User: The target is a type II toxin-antitoxin system RelE/ParE family toxin from Hafniaceae.

Target sequence: MNSVFWGNQAVADRMSIFRFLVHKAGAKVAIATDERFIALSSLLSEHPKSGHAINGNMQRRRLIVPHFPFVMVYALESHSVRILRVIHTSRKIAVNYTQKSSFKNHRYQ

Starting nanobody sequence: EVQLVESGGGLVQPGGSLTLSCAASGFTASGYIMAWYRQAPGKKRELVAAIGGEDIPAYMDSVKGRFTISRDNAKNSVYLQMNSLRAEDTAVYYCARIADSAPGKLSWGQGTLVTVSS

Predicted structure:
């Protein structure tokens, strides 16, 4: 079981998302979304290779957040997982958070 | 064990001020979105304000401009400065970690009572 740490930028990402969702979709949606991020971090404690390697770097991975338009970017370390970013799957879709939209994150790099 | 202990409530007149404190233990509060909730008699518990990463705050419309959420990472503590208090702010105030690991299984303390009366 690996320790899971949230990097400062990832915690700021979560708060920016929370603040946006409180205004666009209400507190219930904002809370549920952040609960999903925390639940996935617990998954990474037990299954640290659940995400896909980025550009062949087996120590840097991205995990798609099921049912939500986000990915978590994290680094594998010796005895830990460090979550680096929580990113919307499309930069253009960020302004349309309350709408179901086409999946476009394959171009997000 | 996760514990959140609220304090600082009391009786205050309309237009008055109070500072609520929340001492967290069993986890590092800076890794989470921390929040104040309140529950007035006969009403559901509702979010009031939240604070997370880089001390970014969020406020519900009913308290924006009157309440300020802050935290002290060295003390693992979260604060709510309440100004320009109104009768409708009367409630038991609770501190919470927004994304508890078990959805719907939040550990609530006893809270701290704020009474605003003329």
């Amino acid at each position: 079981m690996n320790s899971v740490f949230w990097g400062n930028q990832a915690v700021a990402d979560r708060m920016s998302i929370f603040r946006f969702l409180v205004h666009k979709a209400g507190a219930k949606v904002a809370i549920a979304t952040d609960e999903r991020f925390i639940a996935l971090s617990s998954l990474l404690s037990e299954h640290p290779k659940s995400g896909h390697a980025i550009n062949g770097n087996m120590q840097r991975r991205r995990l798609i957040v099921p049912h939500f338009p986000f990915v978590m970017v994290y680094a594998l370390e010796s005895h830990s997982v460090r979550i680096l970013r929580v990113i919307h799957t499309s930069r253009k879709i960020a302004v349309n958070y309350t709408q179901k939209s086409s999946f476009k994150n394959h171009r997000y790099q | 064990e996760v514990q959140l202990v609220e304090s600082g409530g009391g009786l205050v007149q309309p237009g008055g001020s109070l500072t609520l404190s929340c001492a967290a233990s069993g986890f590092t509060a800076s890794g989470y979105i921390m929040a104040w909730y309140r529950q007035a008699p006969g009403k559901k518990r509702e979010l009031v304000a939240a604070i997370g990463g880089e001390d970014i705050p969020a406020y519900m419309d009913s308290v924006k401009g009157r309440f300020t959420i802050s935290r002290d990472n060295a003390k693992n503590s979260v604060y709510l400065q309440m100004n320009s208090l109104r009768a409708e702010d009367t409630a038991v105030y609770y501190c919470a970690r927004i994304a508890d690991s078990a959805p719907g299984k939040l550990s609530w303390g006893q809270g701290t009572l704020v009474t605003v009366s003329s």

Advisor: All structures here are computed models of target and binder, so the binding outcomes are predictions, not measurements.

User: What does the binder substitution Ile51Leu in CDR2 do?

Advisor: Ile51Leu is predicted to weaken binding greatly. Ile51 only grazes target Met15, yet with leucine the binder cannot be placed reliably. So slight a contact does not explain the loss. The starting sequence remains the working design.

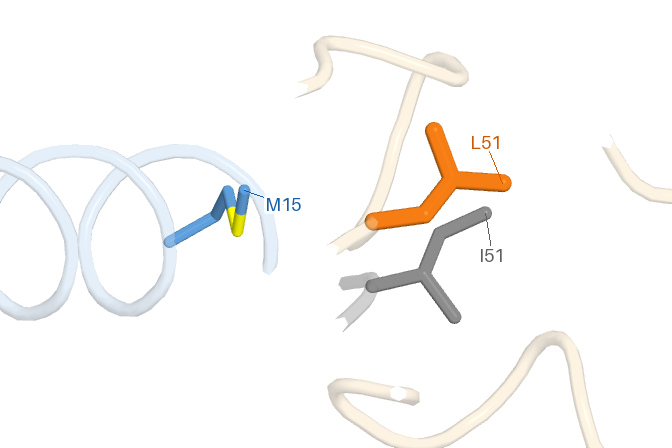
Ile51Leu beside target Met15, with the old side chain gray, the new one orange and target residues blue. Each close-up shows one of several predicted models, with close polar atoms joined by dashes; the text goes by what most predictions agree on, which may be fewer bonds.

User: What about Ile98Tyr with Ala99Trp in CDR3?

Advisor: The modelled interface deteriorates sharply, and the pair is dropped. Ile98 rests against target Phe18 and Ile31, and Ala99 against target Asp34 and Glu35. The variant has no dependable pose. Two large rings may crowd these helices, though neither can be blamed individually.

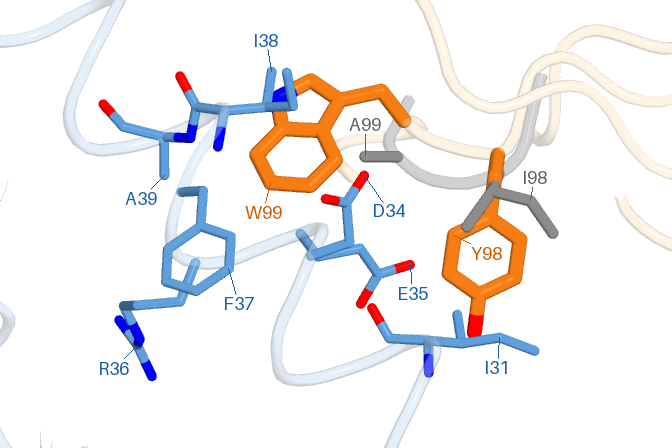
Ile98Tyr and Ala99Trp laid onto the earlier pose, near target Ile31, Asp34, Glu35 and Ile38.

User: How do Pro57Ala in CDR2 and Lys105Arg in CDR3 fare?

Advisor: Together they are predicted to strengthen binding, and both enter the working design. Position 57 keeps its backbone hydrogen bond to target Arg19, position 105 has no lasting contact either way, and Ile98 loses its packing against target Ile31. Removing proline may relax the loop, but the contacts do not account for the gain.

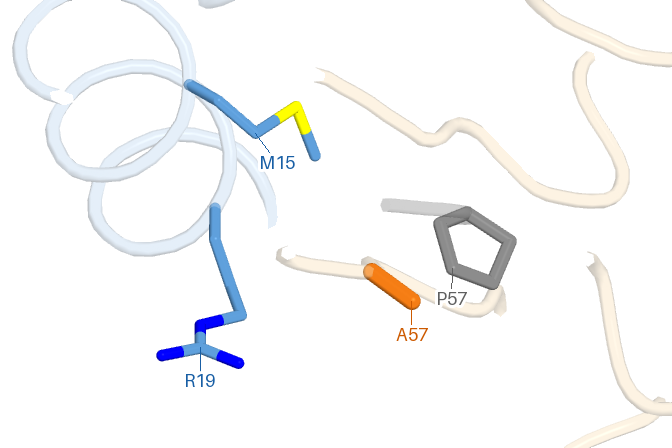
Pro57Ala with target Met15 and Arg19.

User: What does Ile51Leu do on this background?

Advisor: The modelled interaction again gets much weaker, so isoleucine stays. Its light touch on target Met15 gives way to an uncertain placement of the whole binder. Leucine branches farther from the backbone, which might alter how this version of CDR2 is supported.

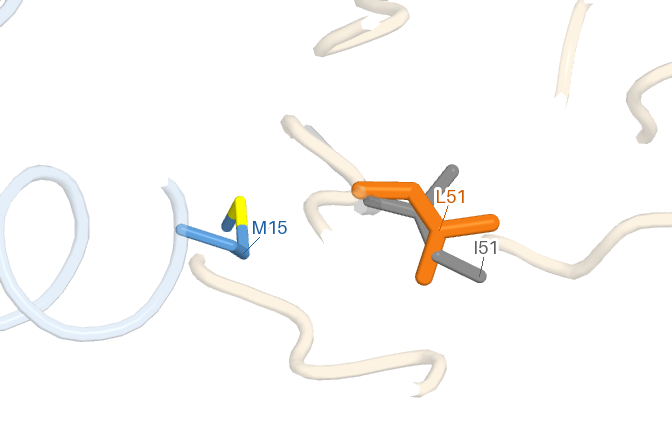
Ile51Leu superimposed on the earlier pose, with target Met15.

User: And Gly53Val in CDR2?

Advisor: Gly53Val is predicted to be severely damaging and is not kept. Glycine lightly touches target Val11, Ala12 and Met15, while the valine variant finds no convincing pose. The loop probably passes too close to this helix to fit a branched side chain.

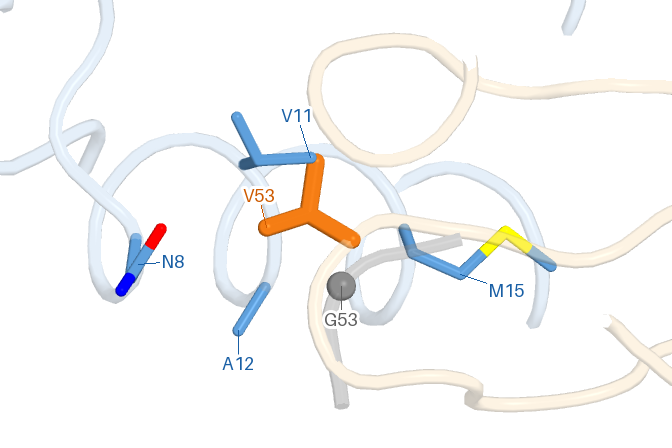
Gly53Val on the earlier pose, near target Asn8, Val11, Ala12 and Met15.

User: What happens with Gly31Ile in CDR1, plus Pro103Arg and Arg105Lys in CDR3?

Advisor: The modelled interface improves, and all three are carried forward. Binder Gly31 only brushes target Val11 and Arg14, whereas the isoleucine makes a backbone hydrogen bond to Arg14. Unlike the proline, Arg103 reaches target Glu35, bringing a positive side chain against a negative one. Position 105, lysine again, still has no stable contact.

Packing also appears between binder Tyr32 and target Ile38, binder Ile33 and target Asp34, and binder Ile98 and target Ile31. This step cannot assign the gain to one substitution.

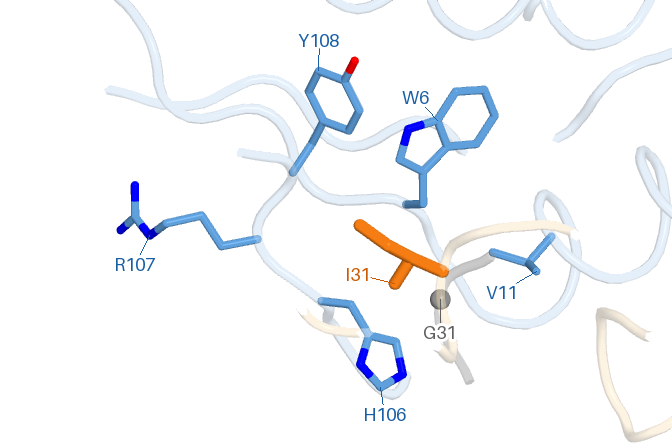
Gly31Ile with target Trp6, Val11, His106, Arg107 and Tyr108.

User: What is the effect of Ser30Asn in CDR1?

Advisor: Ser30Asn is predicted to be tolerated, with no clear gain, so serine stays. Both small polar residues merely skim target Val11, which suggests a peripheral position.

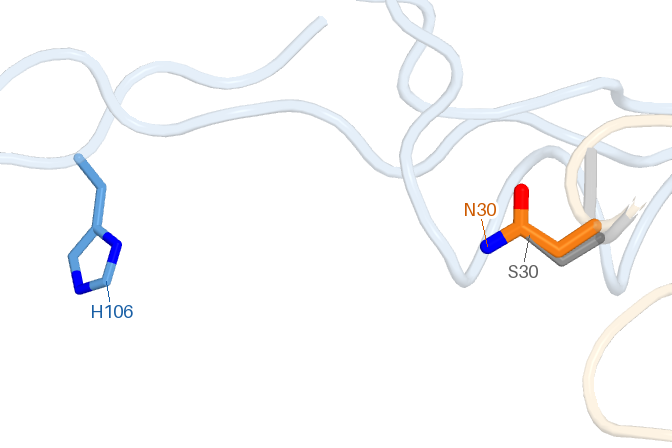
Ser30Asn with target His106.

User: And Ser101Ala in CDR3?

Advisor: The modelled interaction gets weaker, and Ser101 is retained. Its faint contact with target Ile31 disappears, and framework Leu47 comes away from target Ala27. The serine hydroxyl may help hold the loop in shape.

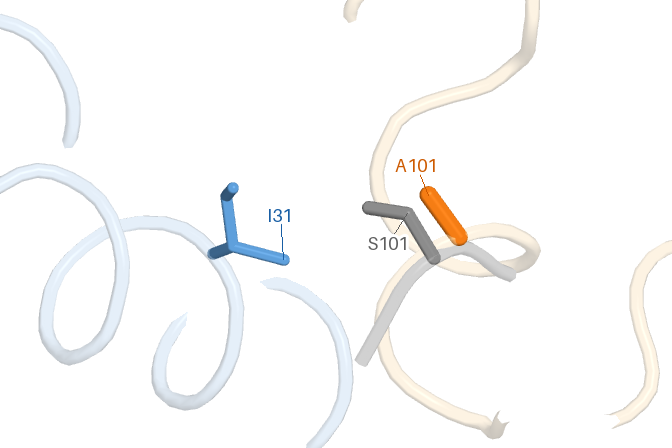
Ser101Ala with target Ile31.

User: How about Ile31Thr and Ile33Ala in CDR1, with Ala58Asp in CDR2?

Advisor: This step is predicted to weaken binding severely and is discarded. In the working design, binder Ile31 hydrogen-bonds through its backbone to target Arg14, Ile33 lies against target Met15, Phe18 and Asp34, and Ala58 meets target Phe18 and Arg19. No reliable pose remains. Shrinking two hydrophobic residues while putting a charge beside Phe18 plausibly undermines the nonpolar patch.

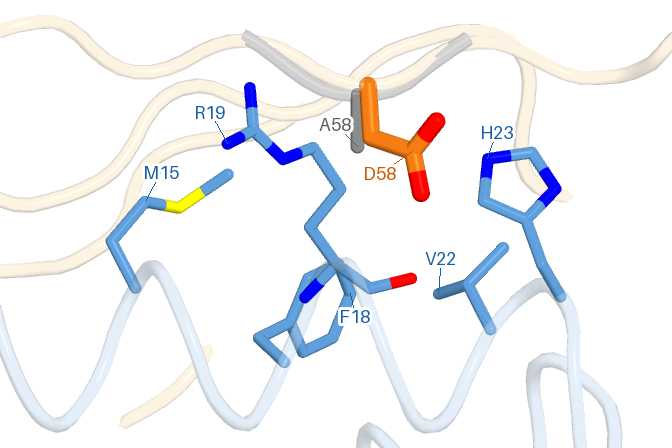
Ala58Asp laid onto the earlier pose, among target Met15, Phe18, Arg19, Val22 and His23.

User: What comes of Ile51Leu and Ala57Val in CDR2, with Ala99Ser in CDR3?

Advisor: Predicted binding is about the same, and the working design stands. The binder shifts: the light contact at 51 moves from target Met15 to Phe18, and that at 57 from target Met15 and Arg19 to Val22. Ser99 only grazes target Glu35 and Ile38, where alanine fits closely.

Leu47 and Ala50 lose packing, while binder Ile31, Ile56 and Ile98 gain some, perhaps in compensation. The cost of Leu51 therefore appears to depend on the surrounding sequence.

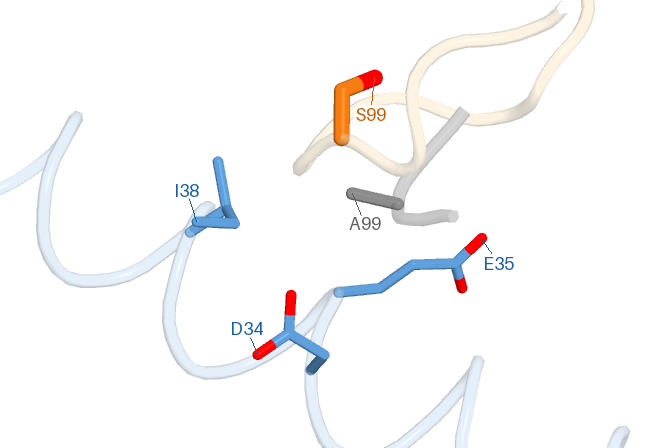
Ala99Ser with target Asp34, Glu35 and Ile38.

User: What about Ile31Asn in CDR1, with Gly53Tyr and Ile56Met in CDR2?

Advisor: The modelled interface deteriorates badly, and none is adopted. The working design has the backbone bond from position 31 to target Arg14, Gly53 close to the same helix, and Ile56 against target Met15 and Arg19. The variant cannot be positioned with confidence. Crowding at 53 would fit the valine result, although the other substitutions may contribute.

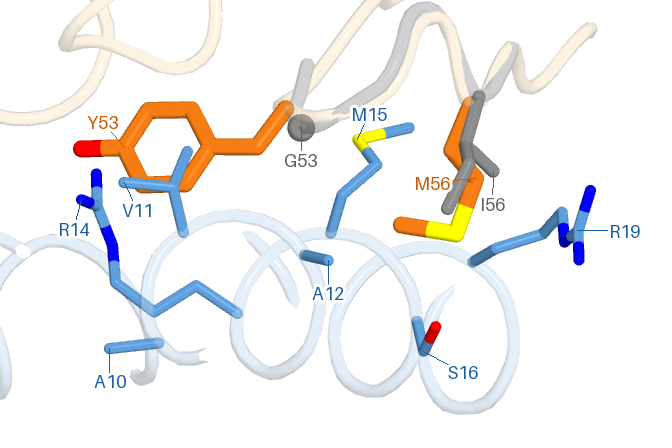
Gly53Tyr and Ile56Met on the earlier pose, near target Val11, Ala12, Met15 and Arg19.

User: And Ile33Arg in CDR1, with Gly52Tyr and Gly53Ile in CDR2?

Advisor: The combination is predicted to be highly damaging and is set aside. It puts a charge where Ile33 meets target Met15, Phe18 and Asp34, and adds bulk at two glycines that skirt Met15. Either could explain why no trustworthy pose emerges.

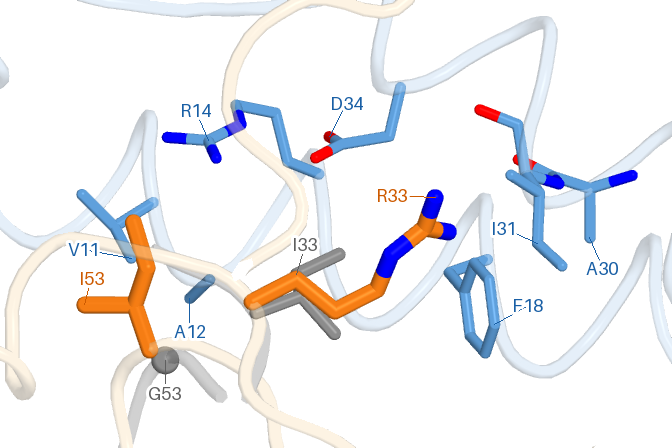
Ile33Arg and Gly53Ile overlaid on the earlier pose, with target Val11, Ala12, Arg14, Phe18 and Asp34.

User: How do Ile51Trp and Ile56Asp in CDR2 compare?

Advisor: The modelled interaction gets far weaker, so both isoleucines stay. Trp51 loses the slight contact with target Met15, and Asp56 keeps target Arg19 but gives up Met15. The binder moves, gaining some contacts elsewhere while Leu47 and Ala58 leave target Phe18. An acid near Arg19 may be a poor exchange for hydrophobic packing, though the tryptophan could also be responsible.

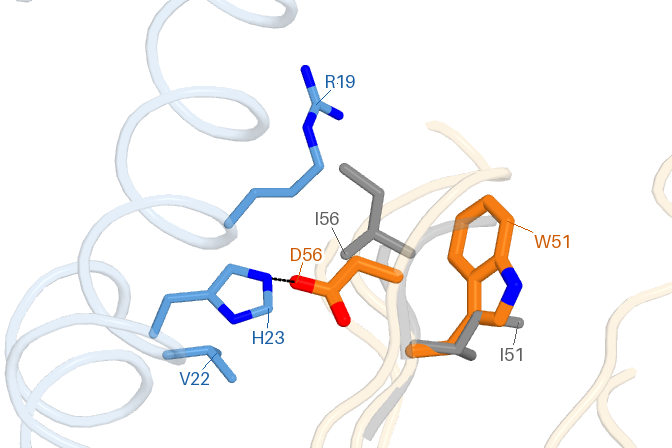
Ile51Trp and Ile56Asp near target Arg19, Val22 and His23, with the old binder laid onto the new pose.

User: What does Ala29Phe in CDR1 do?

Advisor: Ala29Phe is predicted to be advantageous and joins the working design. Neither residue contacts the target consistently, so the effect seems indirect, perhaps through the ring settling CDR1. Binder Ile31 now nestles against target Trp6 and Val11, and Glu54 against target Ala12, while Ala102 loses its packing with target Ile31 and Glu35.

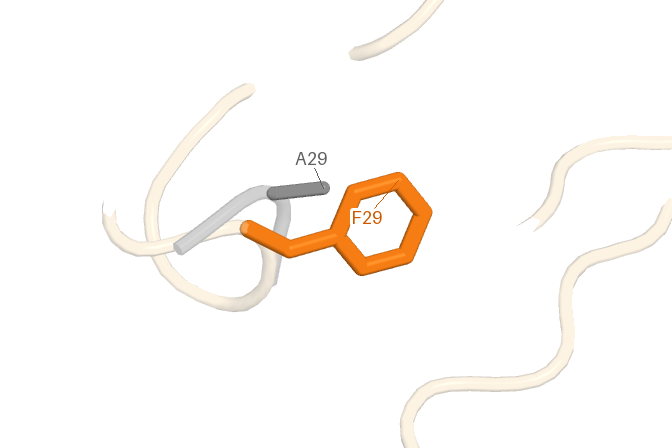
Ala29Phe, with no target residue near enough to draw.

User: What about Gly52Leu in CDR2, with Ala99Tyr and Arg103Ala in CDR3?

Advisor: The modelled interaction is essentially unchanged, and the set is not taken up. Leu52 presses against target Arg14, Met15 and Phe18, where glycine only grazes Met15. Tyr99 keeps target Ile38, leaves Glu35 and hydrogen-bonds to target Ser42. Ala103 forfeits the arginine's salt bridge to target Glu35. In the shifted pose, gains and losses may cancel.

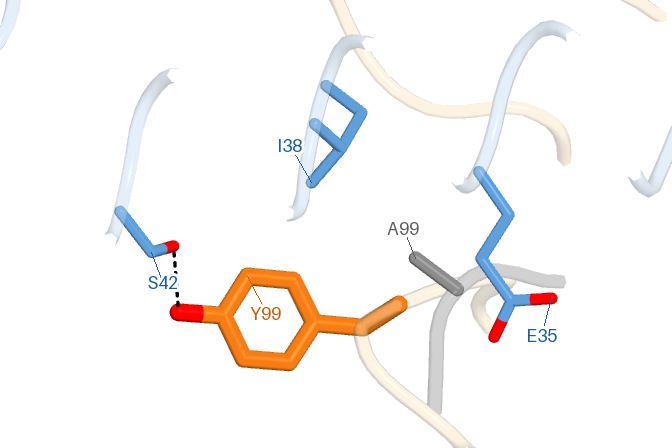
Ala99Tyr with target Glu35, Ile38 and Ser42, the old binder overlaid on the new pose.

User: And Ala102Gly with Lys105Arg in CDR3?

Advisor: The pair is predicted to be neutral, leaving the working design as it is. Position 102 loses a marginal contact with target Glu35, position 105 stays unengaged, and Leu47 picks up target Val22. Neither substituted side chain seems to contribute much.

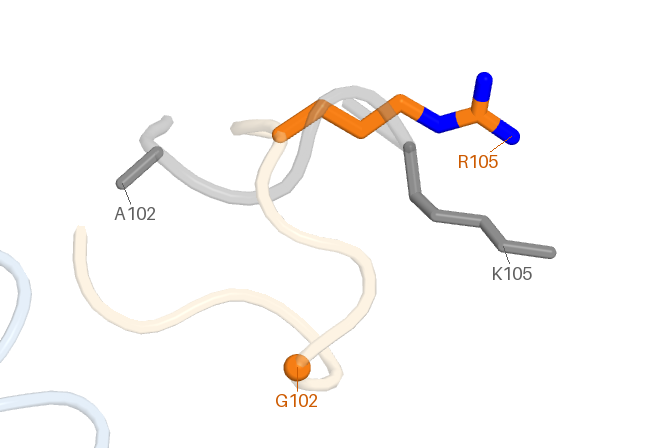
Ala102Gly and Lys105Arg, with the old binder on the new pose and no target residue close enough to draw.

User: What happens with Ile56Val in CDR2?

Advisor: Ile56Val is predicted to weaken binding and is left out. Isoleucine spans target Met15 and Arg19, whereas valine sits against Phe18 and Arg19 in an altered pose, and Ile98 loses target Phe18. As with aspartate, the shorter side chain seems unable to hold Met15.

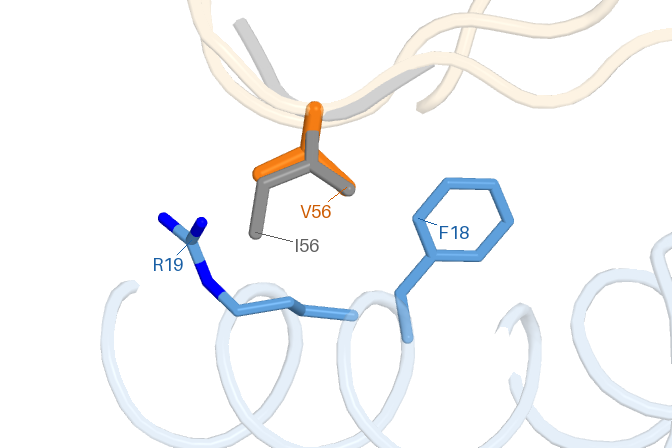
Ile56Val beside target Phe18 and Arg19, with the old binder superimposed on the new pose.

User: How does Tyr32Arg in CDR1 fare?

Advisor: The modelled interface deteriorates, so tyrosine stays. Both residues lightly touch target Arg14 and Ile38, but the binder shifts. Despite new contacts elsewhere, Ala50, Glu54 and Ala58 lose target Phe18, Ala12 and Arg19, respectively. Repulsion from target Arg14 is a possible cause.

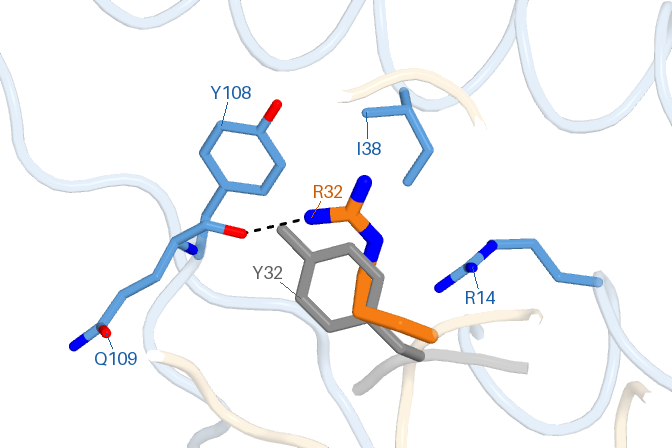
Tyr32Arg with target Arg14, Ile38, Tyr108 and Gln109.

User: Which design is best overall, and what does this target want from a binder?

Advisor: The best carries Ala29Phe, Gly31Ile, Pro57Ala and Pro103Arg. Its predicted binding is far stronger than that of the start, and its interface is modelled with confidence.

Final sequence: EVQLVESGGGLVQPGGSLTLSCAASGFTFSIYIMAWYRQAPGKKRELVAAIGGEDIAAYMDSVKGRFTISRDNAKNSVYLQMNSLRAEDTAVYYCARIADSARGKLSWGQGTLVTVSS

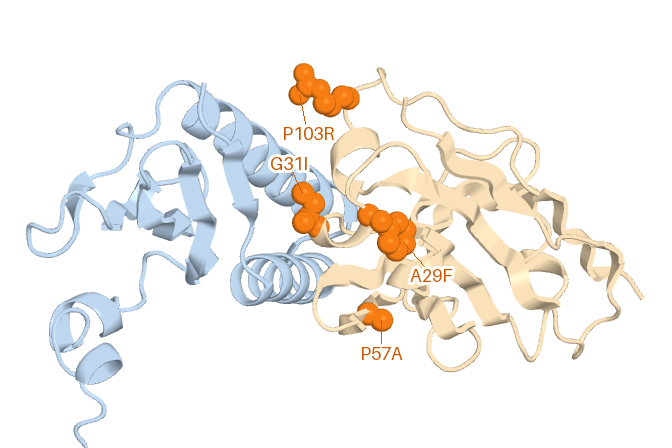
The final complex, with the target pale blue, the binder pale orange and side chains that differ from the start as orange spheres.

The predictions favor hydrophobic cover for the helical surface around target Met15 and Phe18. Binder Ile33 contacts both, Ile56 spans target Met15 and Arg19, and Ile98 bridges target Phe18 and Ile31. The small Ala50 and Ala58 fit against target Phe18 and Arg19, and framework Leu47 meets target Ala27.

Around this patch, they favor binder Ile31 against target Trp6 and Val11 with its backbone bonded to Arg14, Glu54 against target Ala12, Ala99 against target Glu35 and Ile38, and a positive Arg103 paired with Glu35. Phenylalanine at 29 and serine at 101 appear to help indirectly.

They argue against shortening Ile56, placing arginine at 32 or replacing Gly53, and, from combined substitutions only, against charges at 33, 56 and 58. Isoleucine is the safest choice at 51. Larger residues at 52 and 99 are tolerated in one combination, but bring no predicted gain.